User: Which surface does this 76-residue minibinder cover on its target, the substrate-binding protein of a LysR family transcriptional regulator from Bacillales?

Target: MYASIPLYREEYVLVVSEKHELATEDSISVNQLQSLPMIMYPKQFLGRRLLDAHSQQHGIHLNTVVETTTGPSLFRFVKANIGATLQPLPLSRSLDEPDLRIIPINDYPPTREIGIVYRADKYLSYAVQRFIETMVEKLKL

Starting binder: MSRRRLDGADVEIDDDGNVRAAVPSFAPDELAALERRLREALKDFDVEVDALPDEGVVLIRASDGVAAVIARTPPD

Predicted complex (target, then binder):
């Protein structure tokens, strides 16, 4: 038997080159993603599946022009202004790149939930229970 | 063995604590950062924290249990 506990949620943001036409925007609406050239992870990645489903839900089409499997490669294409990407805000901030701009989505940002999955037997492990409580406290939603 | 699938990630943990994830939750750079944060948060616990690059998740092992840190689509 499995159990799942949510820890926190992260919003996705648009990441573009400083030279991109949207680079000076304080924020954008989800509809501005329509047909925008995009650099994305392939479809086996959760982030890609989430973004495709979100786009379908809001009736927009993301124009994926490059697929790549690594972060360094992905952001190299973005810095070269080949396209934009959608990534979680904490990841985007950690890049600390002067050539990139982070643009929030002000209406319906895609989101992901970070959580814990474990085997919950008839007698839940005391050790597991204790560290889960600490993670919830320290990683707060 | 009976298993329950989670929204956005198919994660399985067997009786020996081995983990399979059909959909990687985290990219490699994210795994390293998450592993470090979890080790700091859990430094007072007798646990092992291991990023699993092939599975795209971070595993936490205690003496009598194991947990995986994953990402998923919010259930709303």
């Amino acid at each position: 038997m499995y159990a799942s506990i949510p820890l926190y949620r992260e919003e996705y943001v648009l990441v573009v080159s400083e030279k991109h036409e949207l680079a000076t925007e304080d924020s954008i609406s989800v509809n501005q993603l329509q047909s925008l050239p995009m650099i994305m992870y392939p479809k086996q990645f959760l982030g890609r599946r989430l973004l495709d489903a979100h786009s379908q839900q809001h009736g927009i089409h993301l124009n994926t022009v490059v697929e790549t499997t690594t972060g360094p490669s992905l952001f190299r294409f973005v810095k070269a202004n080949i396209g934009a990407t959608l990534q979680p805000l904490p990841l985007s901030r950690s890049l600390d790149e002067p050539d990139l701009r982070i643009i929030p989505i002000n209406d319906y940002p895609p989101t992901r939930e970070i959580g814990i999955v474990y085997r919950a037997d008839k007698y839940l492990s005391y050790a597991v229970q204790r560290f889960i409580e600490t993670m919830v406290e320290k990683l707060k939603l | 063995m009976s298993r329950r699938r989670l929204d956005g990630a198919d994660v399985e943990i067997d009786d020996d604590g081995n983990v399979r994830a059909a959909v990687p939750s985290f990219a490699p750079d994210e795994l390293a950062a998450l592993e470090r944060r979890l080790r700091e948060a859990l430094k007072d616990f007798d646990v092992e924290v291991d990023a699993l690059p092939d599975e795209g998740v971070v595993l936490i092992r205690a003496s009598d249990g194991v947990a995986a840190v994953i990402a998923r689509t919010p259930p709303d």

Model: It covers a strand edge and the patches around it. One binder strand pairs with the backbone of target Glu113, Gly115 and Val117. Binder Leu42, Phe45 and Ile60 gather around Phe131 on a target helix, while a binder loop reaches target Leu46 and Arg49. All structures and outcomes here are computed by a predictive model, and none is confirmed by experiment.

User: What does V23Y do in that loop?

Model: Predicted binding is unchanged. Valine rests against target Leu46 and Arg49, whereas the larger tyrosine keeps only Arg49. The starting design remains the current lead.

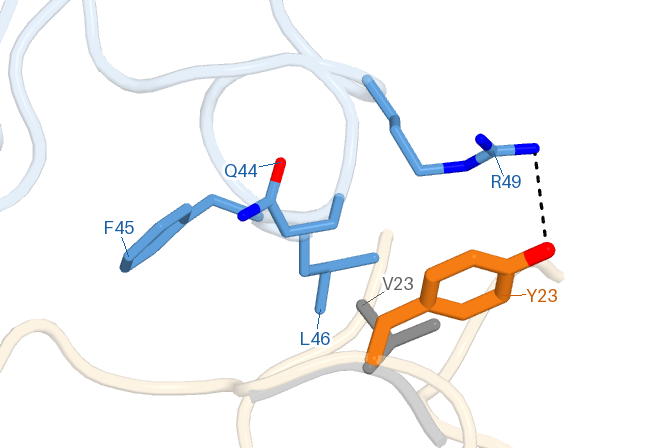
V23Y, with the old side chain in gray, the new one in orange, and target Gln44, Phe45, Leu46 and Arg49 in blue. The close-ups each come from a single predicted structure, whose polar contacts are dashed; a bond that most other predictions lack is treated as absent in the text.

User: How about A62D+P74W?

Model: This design is predicted to bind much worse. On a binder strand, Ala62 grazes target Ala127 and Phe131, while aspartate finds no steady partner. In the binder's tail, tryptophan trades proline's contacts with target Arg9, Thr111 and Arg112 for Leu46. Either a charge beside a nonpolar patch or the lost tail packing could be responsible.

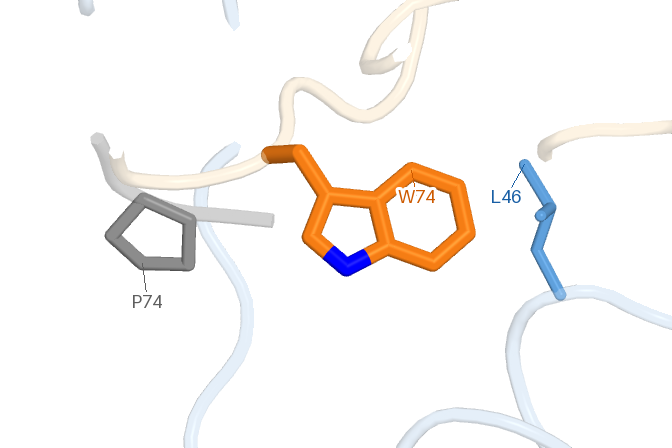
P74W beside target Leu46, with the old binder laid onto the new pose.

User: What happens with F45T?

Model: Predicted binding is sharply reduced. The binder's Phe45, in a loop, lies against target Arg130, Phe131 and Thr134. Threonine only brushes Thr134, and the binder shifts, altering its strand pairing. The large ring probably helps anchor it on the target helix.

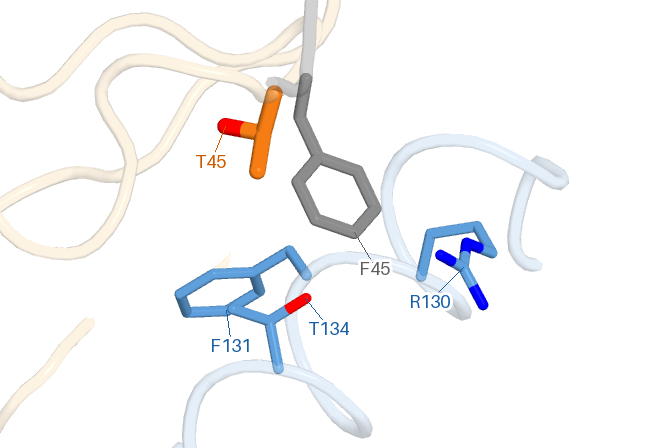
F45T with target Arg130, Phe131 and Thr134.

User: And V23H?

Model: It is predicted to bind about as well as the current lead. Histidine keeps target Arg49, gives up Leu46 and hydrogen bonds to the backbone of Gln44, apparently an even exchange. The mutation is not kept.

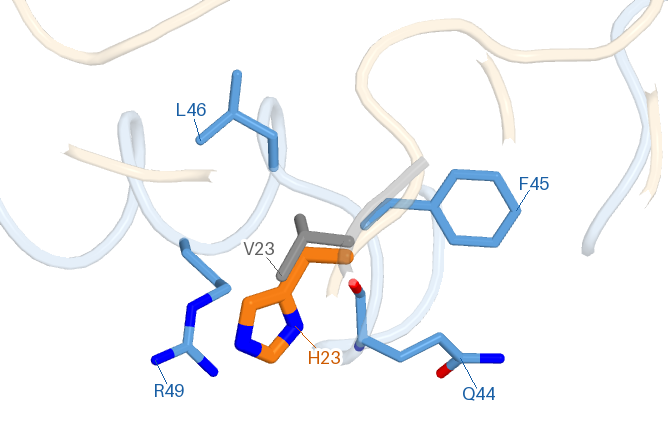
V23H among target Gln44, Phe45, Leu46 and Arg49.

User: What comes of L42V+A68G?

Model: The pair is predicted to bind worse. In the binder's helix, Leu42 touches target Phe131 and Met135, but the shorter valine reaches only Phe131. Glycine preserves alanine's backbone bond to target Val117, though the pose shifts. Thinner packing or a more flexible strand may explain the loss.

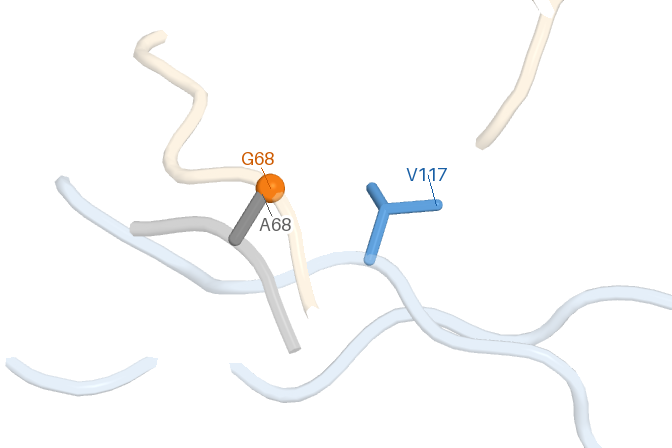
A68G next to target Val117.

User: What does R37S do?

Model: It is predicted to bind much worse, and the binder can no longer be placed reliably on the target. Arg37, in the binder's helix, only skims target Tyr8 beforehand, so its contacts do not explain the drop.

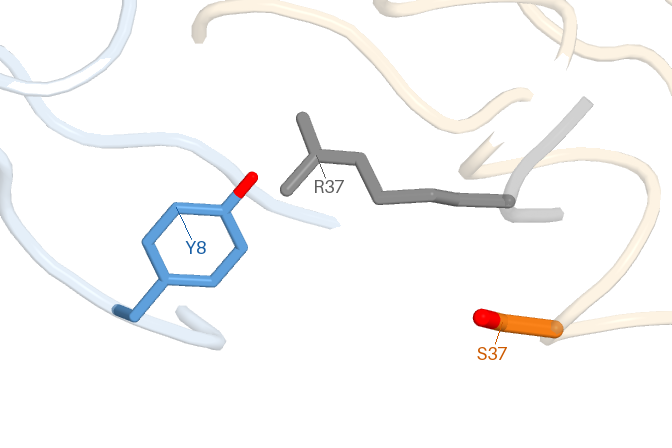
R37S with target Tyr8.

User: How does E12D+L34I fare?

Model: Predicted binding stays level, so neither mutation is kept. On the binder's first strand, aspartate turns a faint contact with target Tyr2 into a hydrogen bond. In its helix, isoleucine loses leucine's marginal contact with target Tyr8.

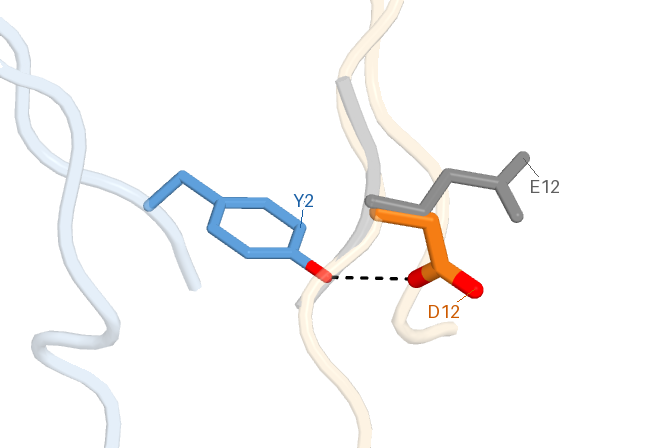
E12D beside target Tyr2.

User: What about L6D+I70Y?

Model: Predicted binding is improved, and this design becomes the current lead. Binder Ile70, on the pairing strand, bonds to the backbone of target Gly115 and touches Val117. Tyrosine keeps both, spreads over target Gly115 and Ile116, and hydrogen bonds to Ser4. A broad ring with a polar tip seems suited to this sheet surface. However, the loop mutation L6D, which removes a slight contact with target Ser4, may also contribute.

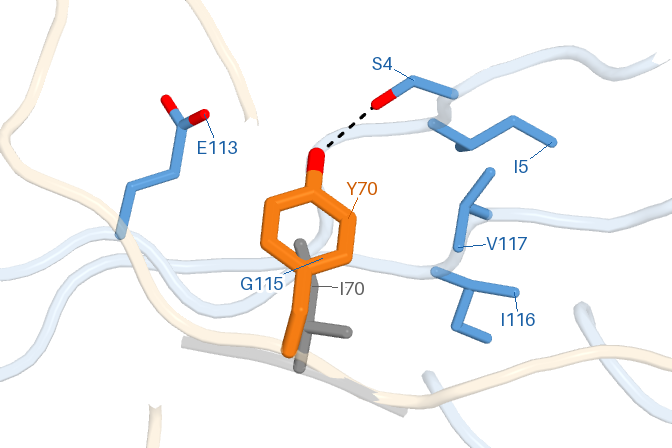
I70Y with target Ser4, Ile5, Glu113, Gly115, Ile116 and Val117.

User: What does V23Y do on this background?

Model: Again predicted binding is unchanged. Here tyrosine retains both of valine's partners, target Leu46 and Arg49, and adds a hydrogen bond to Arg49, while binder Tyr70 loses its bond to target Ser4. Valine stays.

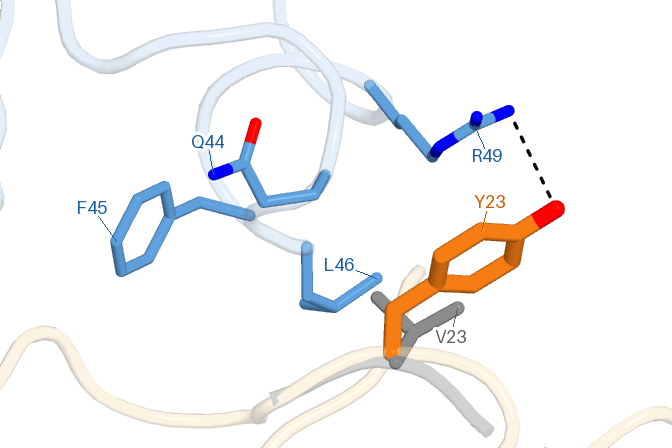
V23Y near target Gln44, Phe45, Leu46 and Arg49.

User: And the neighboring mutation, P24K?

Model: It is predicted to bind better and joins the current lead. Proline touches target Phe45 and makes a backbone hydrogen bond with Leu46. Lysine retains these and adds a backbone bond with target Gln44. Proline has no amide hydrogen to donate, so the gain plausibly comes from the freed backbone more than from lysine's charge.

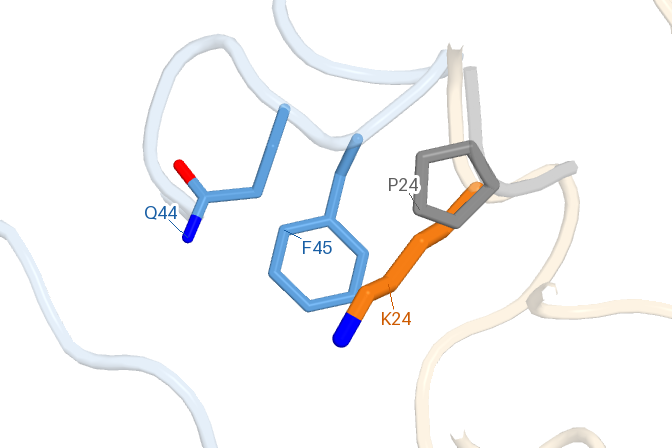
P24K alongside target Gln44 and Phe45.

User: What is the effect of L42V+A68E?

Model: Predicted binding is greatly reduced. Valine again keeps target Phe131 and loses Met135. Glutamate holds the backbone bond to target Val117 but presses a charged side chain against that nonpolar residue. Both designs with Val42 suffer, which suggests leucine's reach matters, although neither separates it from the mutation at binder position 68.

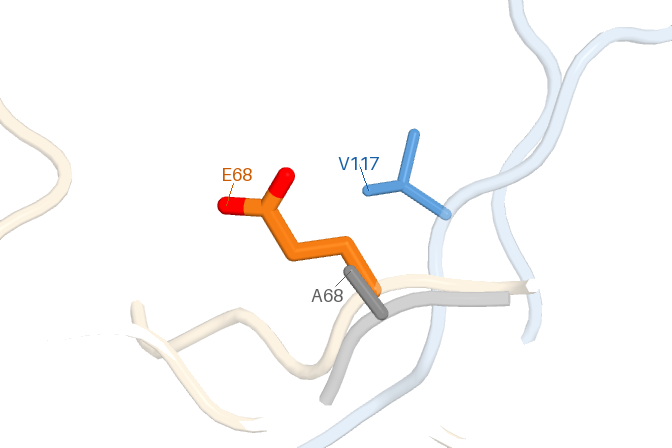
A68E next to target Val117.

User: How does A27T+A41V turn out?

Model: This design is predicted to bind better, and both mutations enter the current lead. Threonine keeps alanine's loop contacts with target Tyr41 and Phe45. In the binder's helix, Ala41 touches target Lys138, and valine also reaches Thr134. Binder Asp29 and Arg37 gain hydrogen bonds to the backbone of target Gly71 and Lys138, respectively. Slightly larger side chains may fill the interface more snugly, but neither mutation can be credited alone.

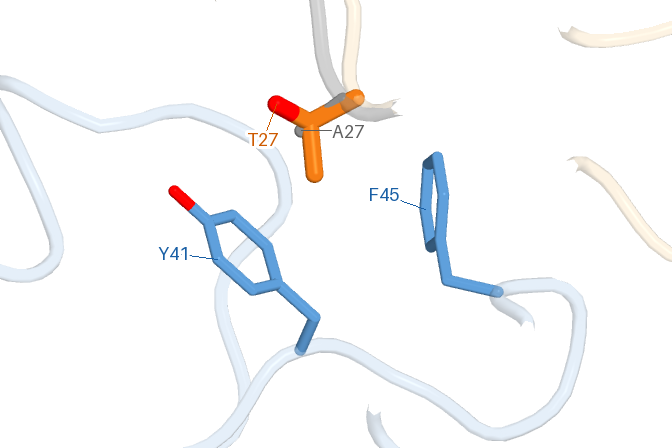
A27T with target Tyr41 and Phe45.

User: What about F26Y+F45N?

Model: Predicted binding is reduced. At binder loop position 26, tyrosine meets target Arg112 and Ile114 just as phenylalanine does. Asparagine still touches target Phe131, but loses Arg130 and replaces packing against Thr134 with a hydrogen bond. Given F45T, the missing ring at binder position 45 is the likelier cause.

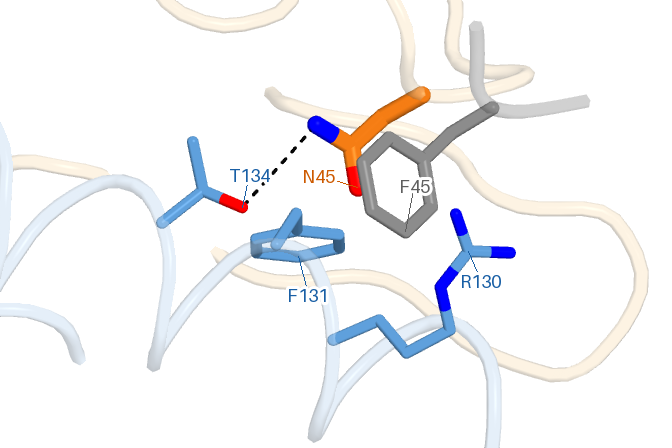
F45N beside target Arg130, Phe131 and Thr134.

User: And R3V+G65A?

Model: Predicted binding is about the same. Near the binder's start, valine reaches target Val117, where arginine has no steady contact. On the pairing strand, alanine settles against target Ala120 and Val128, where glycine only grazes Val128. Binder Ala67 loses target Phe131, perhaps offsetting these additions, and the current lead stands.

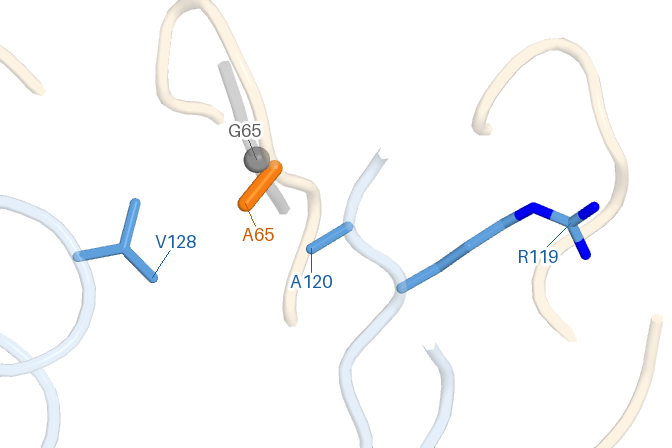
G65A with target Arg119, Ala120 and Val128.

User: What does E12Q+V23Y give?

Model: It leaves predicted binding unchanged and is not carried forward. Glutamine sits more firmly against target Tyr2 than glutamate does. Tyrosine keeps target Leu46 and Arg49 while exchanging Phe45 for Gln44, so this loop position appears tolerant.

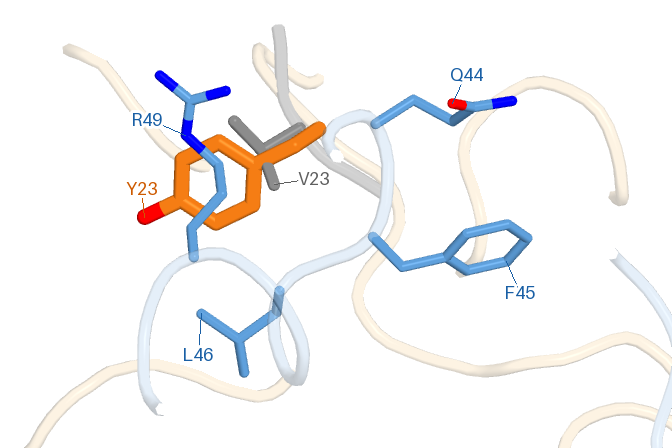
V23Y among target Gln44, Phe45, Leu46 and Arg49.

User: How about A62S?

Model: It is predicted to bind much like the current lead, which keeps alanine. Binder Ala62 now rests on target Phe131, while serine only brushes Val128 and Phe131. A small, neutral polar group seems acceptable here.

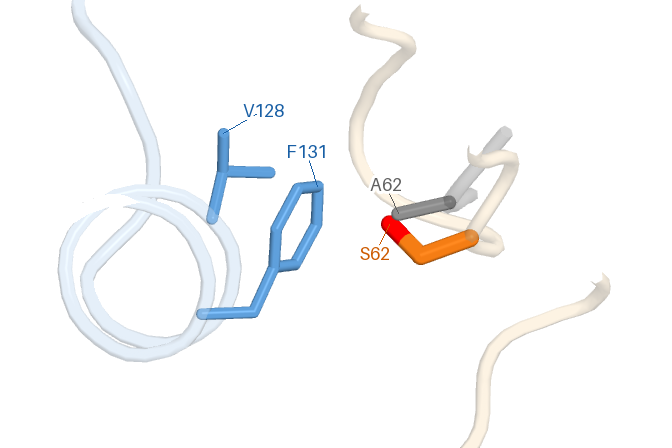
A62S near target Val128 and Phe131.

User: What happens with E12Q+I13V?

Model: Predicted binding holds steady, and neither mutation is adopted. Glutamine again leans on target Tyr2. Next along the binder strand, valine keeps target Val117 but loses isoleucine's contacts with Tyr118 and Arg119. A new salt bridge from binder Asp15 to target Lys122 may help compensate.

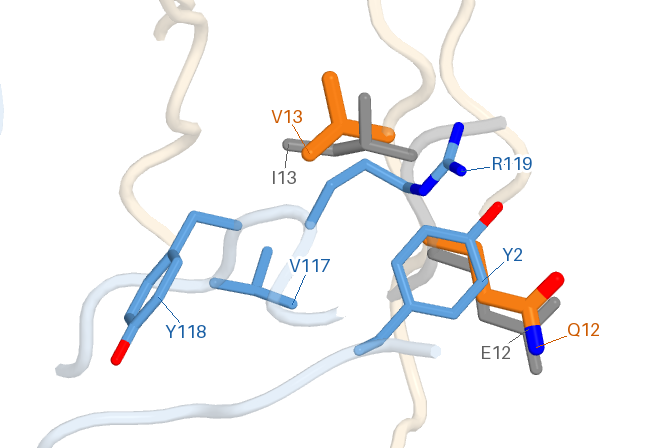
E12Q+I13V with target Tyr2, Val117, Tyr118 and Arg119.

User: And K24P+Y70I?

Model: This design is predicted to bind worse. Both positions revert to their starting residues. Proline loses the backbone bond to target Gln44 and the packing against Gln44 and Phe45. Isoleucine loses the hydrogen bond to target Ser4 and the packing over Gly115 and Ile116. That agrees with the earlier gains, though it does not isolate tyrosine's share.

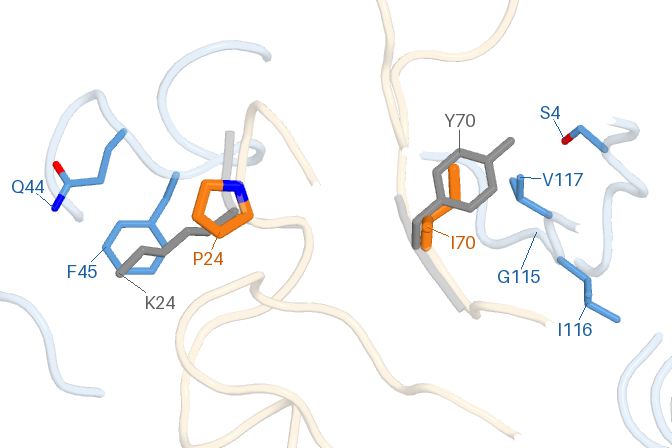
K24P+Y70I with target Ser4, Gln44, Phe45, Gly115, Ile116 and Val117.

User: Which design is best overall?

Model: The one carrying L6D+P24K+A27T+A41V+I70Y. It is predicted to bind much better than the starting binder, and its interface is modelled with confidence.

Its sequence: MSRRRDDGADVEIDDDGNVRAAVKSFTPDELAALERRLREVLKDFDVEVDALPDEGVVLIRASDGVAAVYARTPPD

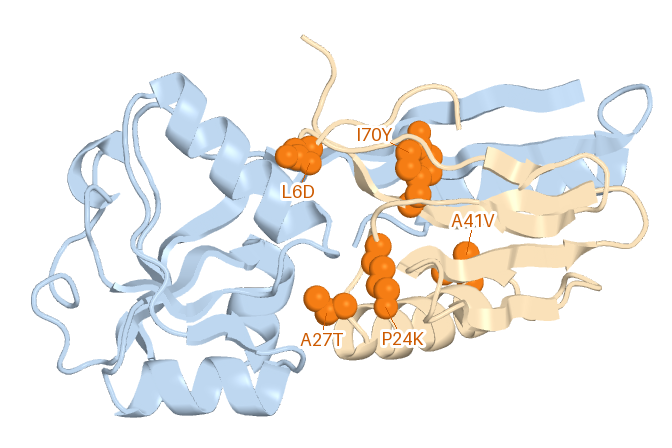
The whole final complex, with the target in pale blue, the binder in pale orange and the side chains that differ from the start as orange spheres.

User: So what does this target want from a binder?

Model: The predictions favor nonpolar cover for the target helix around Phe131, Thr134 and Met135. That means an aromatic ring at binder position 45, supported by Leu42, Ile60 and Val41.

Along the target's strand edge, they favor backbone pairing through binder positions 66, 68, 70 and 72, probably helped by a tyrosine at 70 that reaches target Ser4. Binder Glu30 and Arg72 supply opposite charges to target Arg112 and Glu113, though neither binder residue is varied here.

Beside target Gln44 to Leu46, they favor a residue at binder position 24 whose backbone can both donate and accept hydrogen bonds, as lysine's does. Binder positions 12 and 23 tolerate the substitutions tried, but new contacts there bring no predicted gain.

The predictions argue against small polar residues at binder position 45, proline at 24 and serine in place of Arg37. With less certainty, because these mutations come in pairs, they also disfavor shortening Leu42, aspartate at 62, glycine or glutamate at 68, and tryptophan in place of Pro74.